# Shaping a minibinder for a Roadblock/LAMTOR2 domain

The target is a bacterial Roadblock/LAMTOR2 domain-containing protein, possibly represented here by just one domain. Its site combines a largely hydrophobic helix face, the neighboring edge of a beta sheet, nearby loops and the start of another helix.

Target sequence: MPFNYLLTNLLVDVPEAVGAIFLDDEGEAVDWVTRHNDPFDLKVEGAYHSIFIRRLVVITRDNDLGPLRHYIIKGDGLTSLTHTLPDGYYLVLILDRPAFLGQAVFYLERAAGILARELA

Starting binder, 66 residues: MKLLDKFIIKSKELVEANRKLIGKKGKFLIETDAGVNIFNVYYDEEKDEMVLKRIDITEEQFDKEN

The two are predicted to dock like this:
């Protein structure tokens, strides 16, 4: 599938990433790649992000912030970067160690742009 | 356009998601067309709520902090 190749390249470009997930508007994984052979945690992570996105969309609308483009969560040892896509799809990149976030965001945005064109 | 200082999330499903993604506390960066907003995030166990408080740091500072 073309999505798997795109997600694989994203992990090559961002060595700190442990996984990337392309999700639909219901939080179901359309495709995913991981450096580990345990995809369970990756899909659970994706589902939690779908809950965040729904709330964030309401917050941004109600406060006139314009469309959500991306968000970054820094938690206990993990960092996740999430970029929005058309029709409520989204792309999540999960890092398990410190990274240069500016560079990670650049590659995430590039991958999201390619996916957005595939969804059009 | 309004500048947000703080908001509270009261939803069992969303509180659980925050606990799994952030743990007890963390930082949250949101980019929209209006720009970037950065928050400290923590979980209030007494009220079962996630609290996001906007902070005035740069994206560079956000990148450096854990």
């Amino acid at each position: 599938m073309p999505f798997n190749y795109l997600l694989t390249n994203l992990l090559v470009d961002v060595p700190e990433a442990v996984g990337a997930i392309f999700l639909d508007d219901e939080g179901e994984a359309v495709d995913w790649v991981t450096r580990h052979n345990d995809p369970f945690d990756l899909k659970v992570e994706g589902a939690y992000h779908s809950i965040f996105i729904r709330r964030l969309v309401v917050i941004t609308r109600d406060n006139d912030l314009g469309p959500l483009r991306h968000y970054i969560i820094k938690g206990d040892g993990l960092t996740s970067l999430t970029h929005t896509l058309p029709d409520g799809y989204y792309l999540v990149l999960i890092l398990d160690r410190p990274a240069f976030l500016g560079q990670a965001v650049f590659y995430l945005e590039r991958a999201a742009g390619i996916l957005a064109r595939e969804l059009a | 356009m309004k500048l947000l200082d703080k908001f509270i999330i009261k939803s069992k499903e969303l509180v659980e998601a925050n606990r799994k993604l952030i743990g007890k506390k963390g930082k949250f960066l949101i980019e929209t067309d209006a720009g970037v907003n950065i928050f400290n995030v923590y979980y209030d166990e007494e009220k079962d709520e996630m609290v996001l408080k906007r902070i005035d740091i740069t994206e560079e500072q956000f990148d450096k902090e854990n």

The binder's first helix lies against target Y48, I51 and R55, its second strand pairs with the target strand from R69 to K74, and its second helix reaches target L101. All structures and binding effects here are computed, not measured, and may be mistaken.

Each mutant is made from and compared with the current lead, the best design so far, beginning with the starting binder. Changes are always in the binder, and target residues are identified as such.

## 1. A17->I and K20->P

Problem: Good or bad for binding: A17->I with K20->P?

Solution: Neither, by prediction, so the current lead stays. In the first helix, I17 touches target Y48 and I51 as alanine does, and P20 keeps lysine's contact with target Y48. Binder I22 loses target I73. Proline usually strains a helix, but this pair shows no net cost.

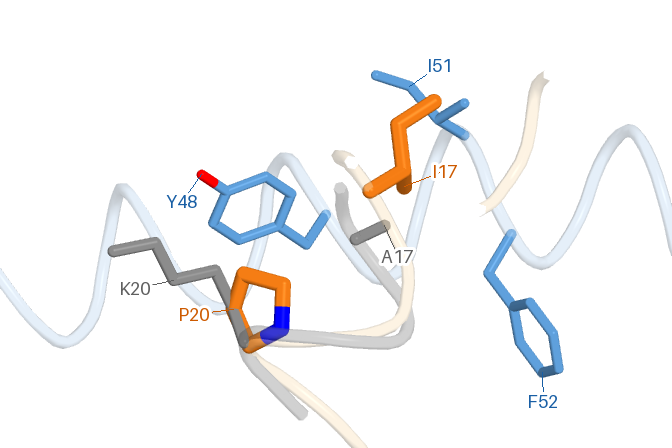
A17->I and K20->P beside target Y48, I51 and F52, with old side chains gray, new ones orange and target residues blue. Dashes in these pictures mark polar contacts in a single prediction; the discussion ignores those that don't recur across predictions.

## 2. K20->L and L29->R

Problem: Weaker or stronger: the binder with K20->L and L29->R?

Solution: Neither, in the model, and both are set aside. L20 reaches beyond target Y48 to V44 and E45. On the second strand, R29 keeps the pairing with target I72 and adds a hydrogen bond to target H70. Packing lost at binder L14, A17 and F28 may offset these gains.

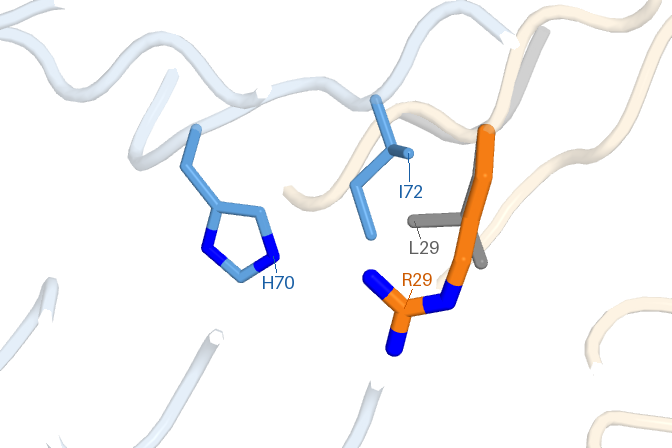
L29->R with target H70 and I72.

## 3. A34->W and F62->W

Problem: So if I introduce A34->W and F62->W, does binding go down?

Solution: Yes, it is predicted to drop, and the current lead stays. Loop residue W34 adds target G66 to its L65 contact, while W62 in the second helix keeps target I72, K74 and L101. However, binder D63 loses its backbone bond to target K74 and its packing against L101, so the added bulk may displace a neighbor.

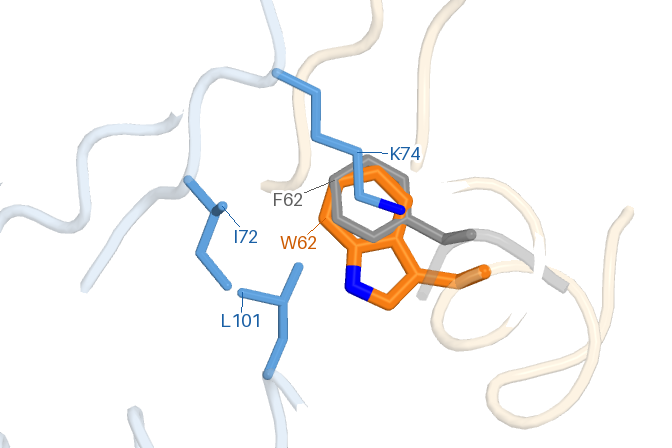
F62->W with target I72, K74 and L101.

## 4. E16->M

Problem: Is E16->M good or bad for binding?

Solution: Neither good nor bad, as computed, so E16 remains. Glutamate and methionine both merely graze target Y48 from the first helix, which probably explains the indifference. Binder E31 loses its salt bridge to target R69 without an evident penalty.

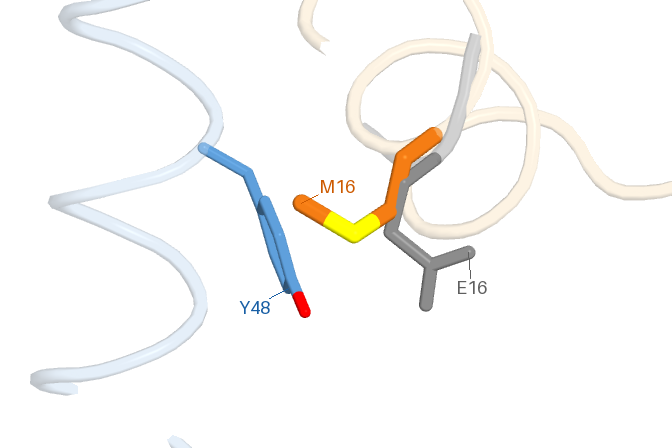
E16->M near target Y48.

## 5. N18->A

Problem: Is the binder with N18->A weaker or stronger?

Solution: Stronger, by prediction, and this mutant becomes the current lead. Both residues only brush target F52, so the contacts do not explain the gain. Alanine favors a helix more than asparagine does, and may steady the first helix while removing a polar group from beside an aromatic ring.

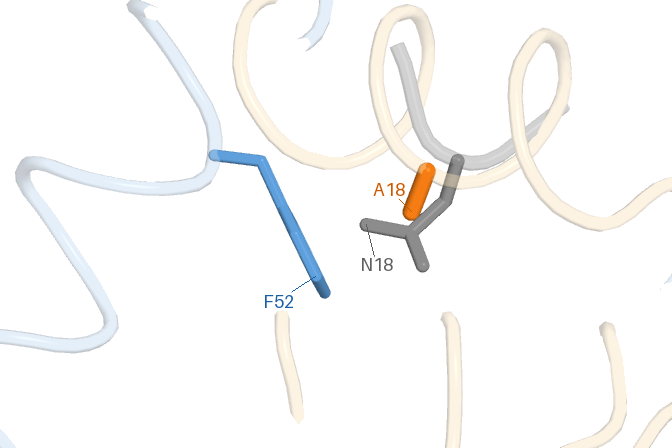
N18->A near target F52.

## 6. G23->R and L29->W

Problem: If I introduce G23->R and L29->W, does binding fall?

Solution: Yes, modelled binding falls, so neither is kept. R23 rests against target D76, which glycine hardly reaches, and W29 repeats leucine's contacts with target I72. Hydrogen bonds from binder K24 to target D76 and from binder D63 to target L101 disappear. The loop may need glycine's flexibility, or the strand may accommodate tryptophan poorly.

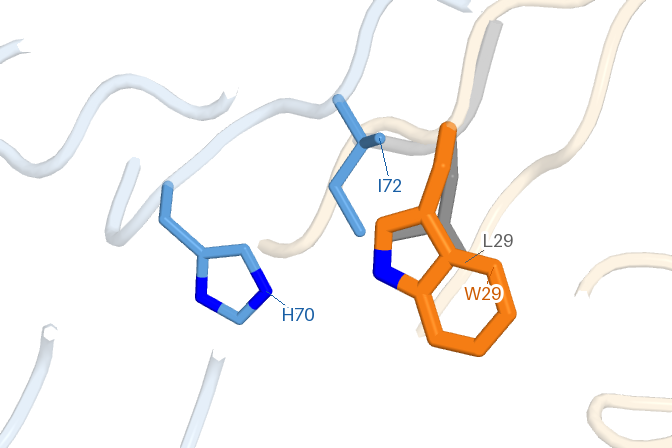
L29->W with target H70 and I72.

## 7. G26->D and K27->L

Problem: Good or bad for binding: G26->D with K27->L?

Solution: Bad, the prediction says, and the current lead stands. Early in the second strand, D26 meets target G75, whereas glycine skims target K74. L27 preserves the backbone pairing with that lysine, but binder D63 loses its bond to target L101. Aspartate might resist a backbone shape that glycine allows, though the two changes are not separated.

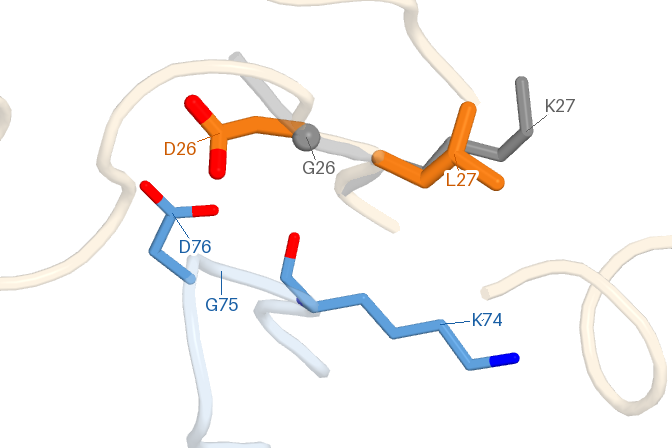
G26->D and K27->L with target K74, G75 and D76.

## 8. L14->F and D63->T

Problem: Weaker or stronger: the binder with L14->F and D63->T?

Solution: Neither, as modelled, so neither carries forward. In the first helix, F14 trades target I51 for F52 and keeps R55. In the second, T63 still touches target L101 but gives up hydrogen bonds to target K74, L101 and G102. New packing may balance the lost bonds, or both may matter little.

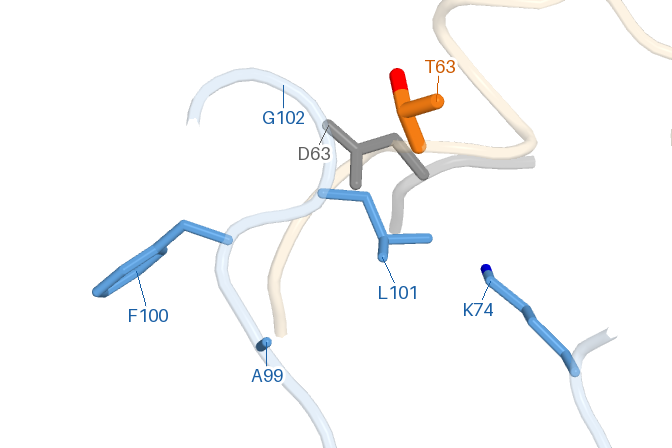
D63->T with target K74, A99, F100, L101 and G102.

## 9. I30->L and E31->N

Problem: So if I make I30->L and E31->N, does binding go down?

Solution: No, it is predicted to go up, and both join the current lead. On the second strand, L30 settles against target T60, which isoleucine only grazes. N31 keeps the backbone pairing with target R69 and H70, loses a side-chain bond to H70, and removes a negative charge near target E109. Better fit, less repulsion or both could be responsible.

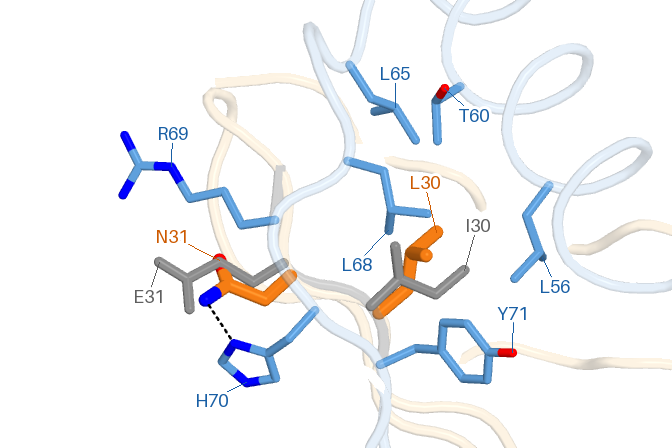
I30->L and E31->N with target L56, T60, R69 and H70.

## 10. F7->W and N31->Y

Problem: Are F7->W and N31->Y good or bad for binding?

Solution: Neither, by computation, and the current lead stays. On the first strand, W7 extends from target I59 to F52 and L56. Y31 holds target R69 and H70 as asparagine does, with backbone bonds that need no particular side chain. The extra aromatic surface brings no evident benefit.

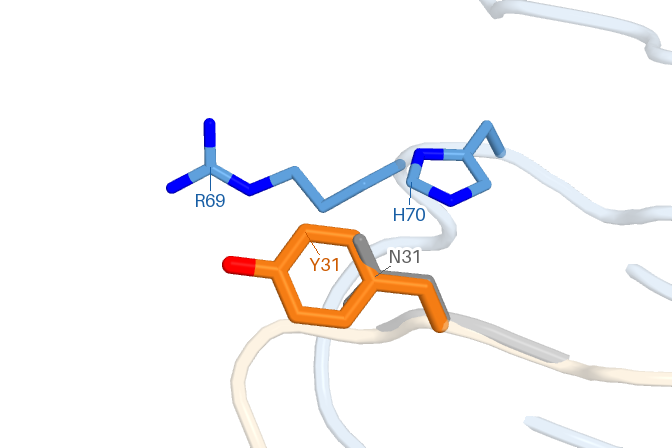
N31->Y with target R69 and H70.

## 11. T32->E and F62->D

Problem: Weaker or stronger: the binder carrying T32->E and F62->D?

Solution: Far weaker, by prediction, and both are discarded. On the second strand, T32 nestles among target T60, L65, P67 and L68 and bonds to the L65 backbone, whereas E32 only brushes target H70. F62 covers target I72, K74 and L101, whereas D62 makes no lasting contact. Burying charge in these largely nonpolar patches is probably costly, though each change's share is unknown.

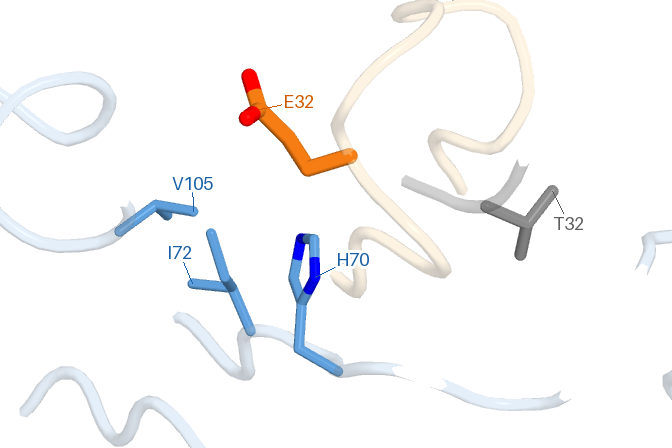
T32->E with target H70, I72 and V105, the old binder overlaid on the new pose.

## 12. L14->G and K27->I

Problem: If I introduce L14->G and K27->I, does binding drop?

Solution: No, computed binding rises, making this the current lead. G14 largely gives up leucine's contacts with target I51 and R55, while I27 keeps the backbone pairing with target K74. Binder E16 gains packing and a hydrogen bond with target Y48, although binder L30 and T32 lose some packing. The contacts give no clear explanation. Isoleucine may stabilize the strand, or the helix may settle differently.

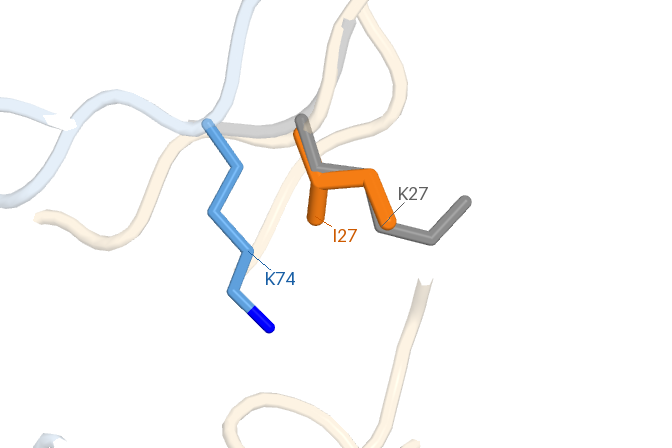
K27->I with target K74.

## 13. D63->Y

Problem: Good or bad for binding: D63->Y?

Solution: Neither, in the model, so D63 stays. Aspartate at this second-helix position hydrogen-bonds to the backbone of target L101 and G102, while tyrosine lies against target L101, G102 and V105. The bond to target K74 also goes. Nonpolar contact appears able to replace polar bonds here.

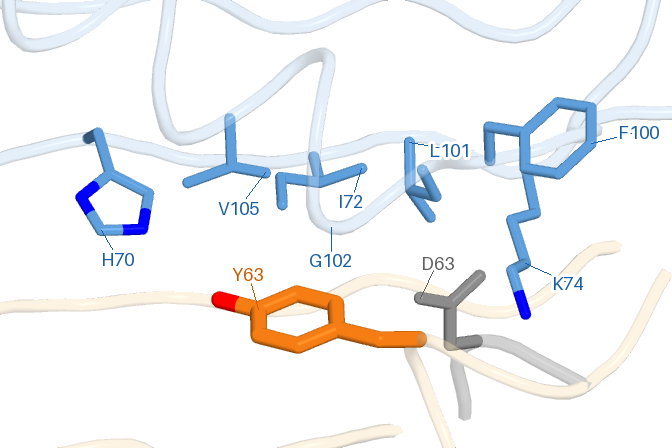
D63->Y with target K74, L101, G102 and V105.

## 14. L4->M and E65->D

Problem: Is the binder with L4->M and E65->D weaker or stronger?

Solution: Weaker, as predicted, and neither is retained. Both sit in loops near the binder's ends. L4 contacts target N63 and L65, but M4 scarcely reaches N63. Binder D65 keeps the backbone bond to target K74, while binder D63 loses its own. Loosening at either end could explain the decline, despite new packing by binder L3, F7 and T32.

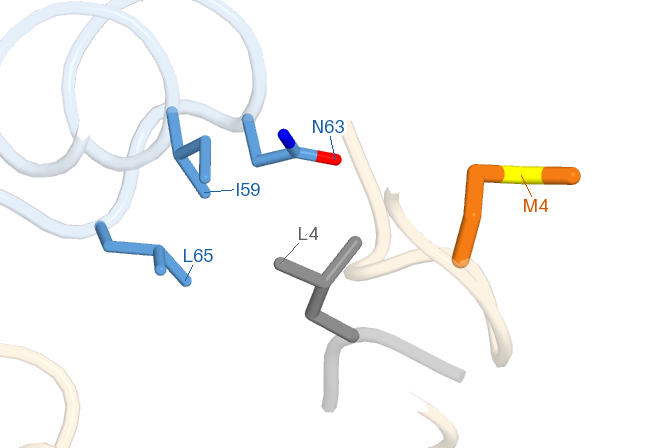
L4->M with target I59, N63 and L65.

## 15. K20->Y

Problem: So if I introduce K20->Y, does binding go down?

Solution: No, it is expected to hold steady, and K20 remains. Tyrosine keeps target Y48 and adds V44 and E45, while binder E13 gains a salt bridge to target R54. As in mutant 2, reaching farther along the target helix gives no net advantage, perhaps because this rim is exposed to water.

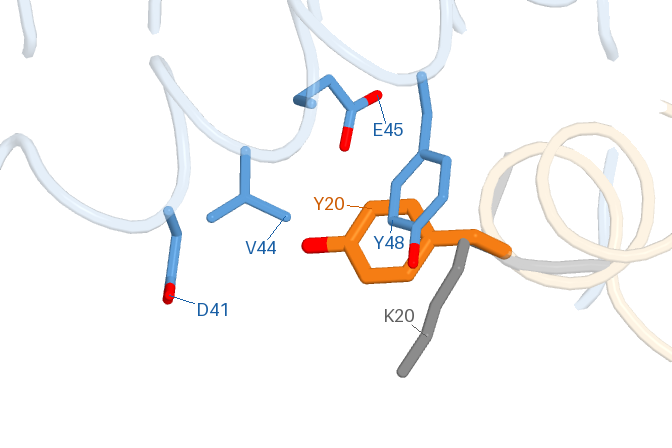
K20->Y with target D41, V44, E45 and Y48.

## 16. K20->L and L21->F

Problem: Good or bad for binding: K20->L with L21->F?

Solution: Very bad, by prediction, so the current lead stands. From the first helix, L21 fits among target E45, Y48, H49, F52 and I73, of which F21 retains only F52 and I73. L20 adds target F52, but binder E16 loses target Y48 and binder A17 loses target I51. Since position 20 tolerates other changes, a poorly fitting ring at 21 is plausible, though it is not tested alone.

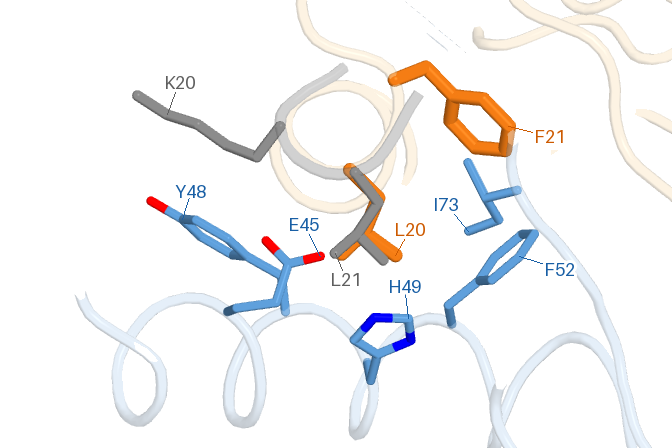
K20->L and L21->F with target E45, Y48, H49, F52 and I73.

## 17. I27->W and D33->W

Problem: Weaker or stronger: the binder with I27->W and D33->W?

Solution: Neither, as computed, and both are left behind. W27 adds packing to its backbone pairing with target K74. In the loop, W33 stays bonded to target P67, loses G66, and replaces the salt bridge to target R69 with packing. Aromatic rings can lie favorably against arginine, which may compensate.

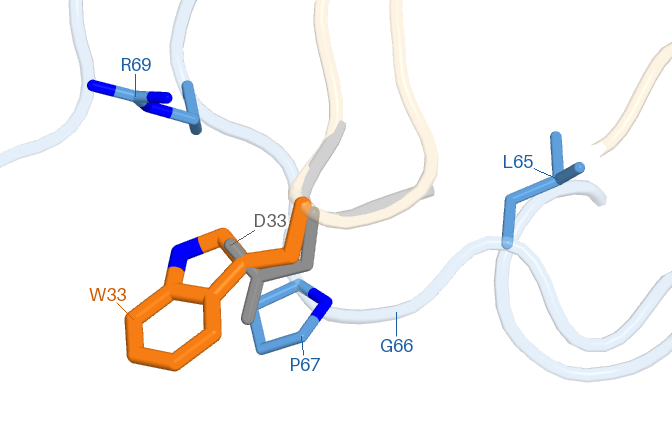
D33->W with target L65, G66, P67 and R69.

## 18. F28->L

Problem: If I make F28->L, does binding fall?

Solution: Yes, predicted binding falls, so F28 stays. From the second strand, phenylalanine bridges the target helix at F52 and L56 and the target strand at Y71 and I73. Leucine keeps only F52 and Y71, and binder L4 also loses its packing. The smaller side chain probably underfills this hydrophobic groove.

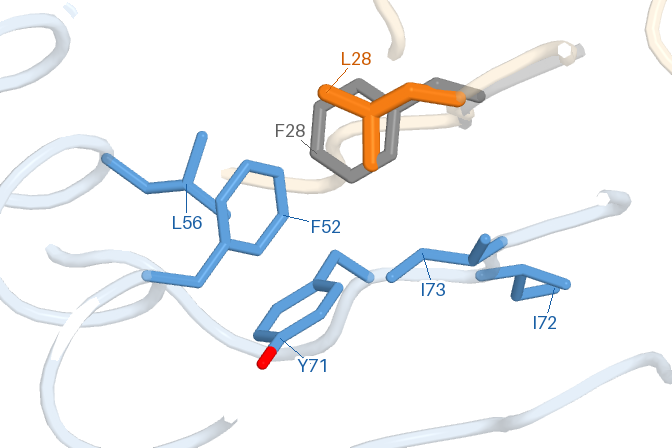
F28->L with target F52, L56, Y71, I72 and I73.

## 19. L30->Y and D33->N

Problem: Are L30->Y and D33->N good or bad for binding?

Solution: Bad, in the model, and neither is kept. L30 touches the groove only lightly in the current lead, while Y30 presses against target L56 and L68 and hydrogen-bonds to target T60 and the L56 backbone. N33 reduces the salt bridge with target R69 to a hydrogen bond. Crowding, hydroxyl burial or lost charge attraction may outweigh the new contacts.

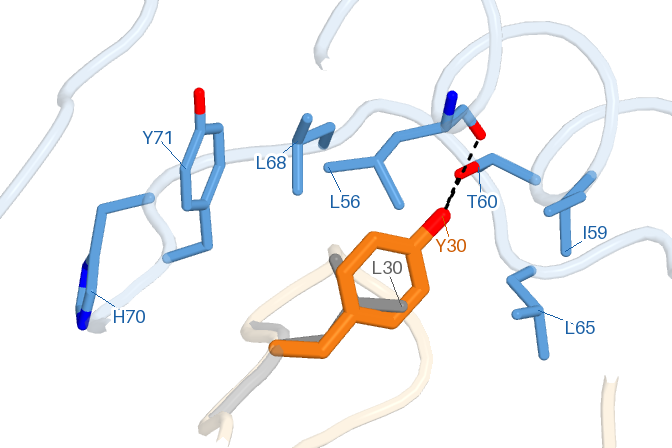
L30->Y with target L56, T60, L68 and their neighbors.

## What this target wants from a binder

The best design overall is mutant 12, which carries L14->G, N18->A, K27->I, I30->L and E31->N. It is predicted to bind far better than the start, and its interface is modelled with confidence.

Final sequence: MKLLDKFIIKSKEGVEAARKLIGKKGIFLLNTDAGVNIFNVYYDEEKDEMVLKRIDITEEQFDKEN

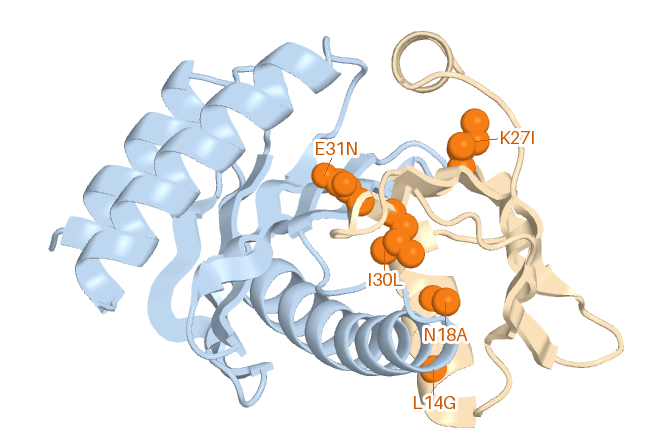
The final complex, with the target pale blue, the binder pale orange and side chains that differ from the start as orange spheres.

The predictions favor a binder strand that pairs with the target's sheet edge from R69 to K74 and fills the adjacent groove with phenylalanine at 28. Along that strand, they prefer isoleucine at 27, leucine at 30, a neutral residue at 31 and a compact threonine at 32, although the evidence for these comes from paired changes.

In the binder's helices, they favor alanine at 18 beside target F52, leucine at 21 between target Y48 and I73, and phenylalanine at 62 over target I72 and L101. Binder positions 16, 20 and 63 accept varied chemistry, and 14 need not be large.

The predictions argue most strongly against the acidic pair at 32 and 62, and against phenylalanine at 21 combined with leucine at 20. They also disfavor shrinking F28, and the pairs that replace binder G23, G26 or L4, or put tyrosine at 30 or tryptophan at 62. Across the series, a close fit in the groove appears to matter more than extra contact at the rim.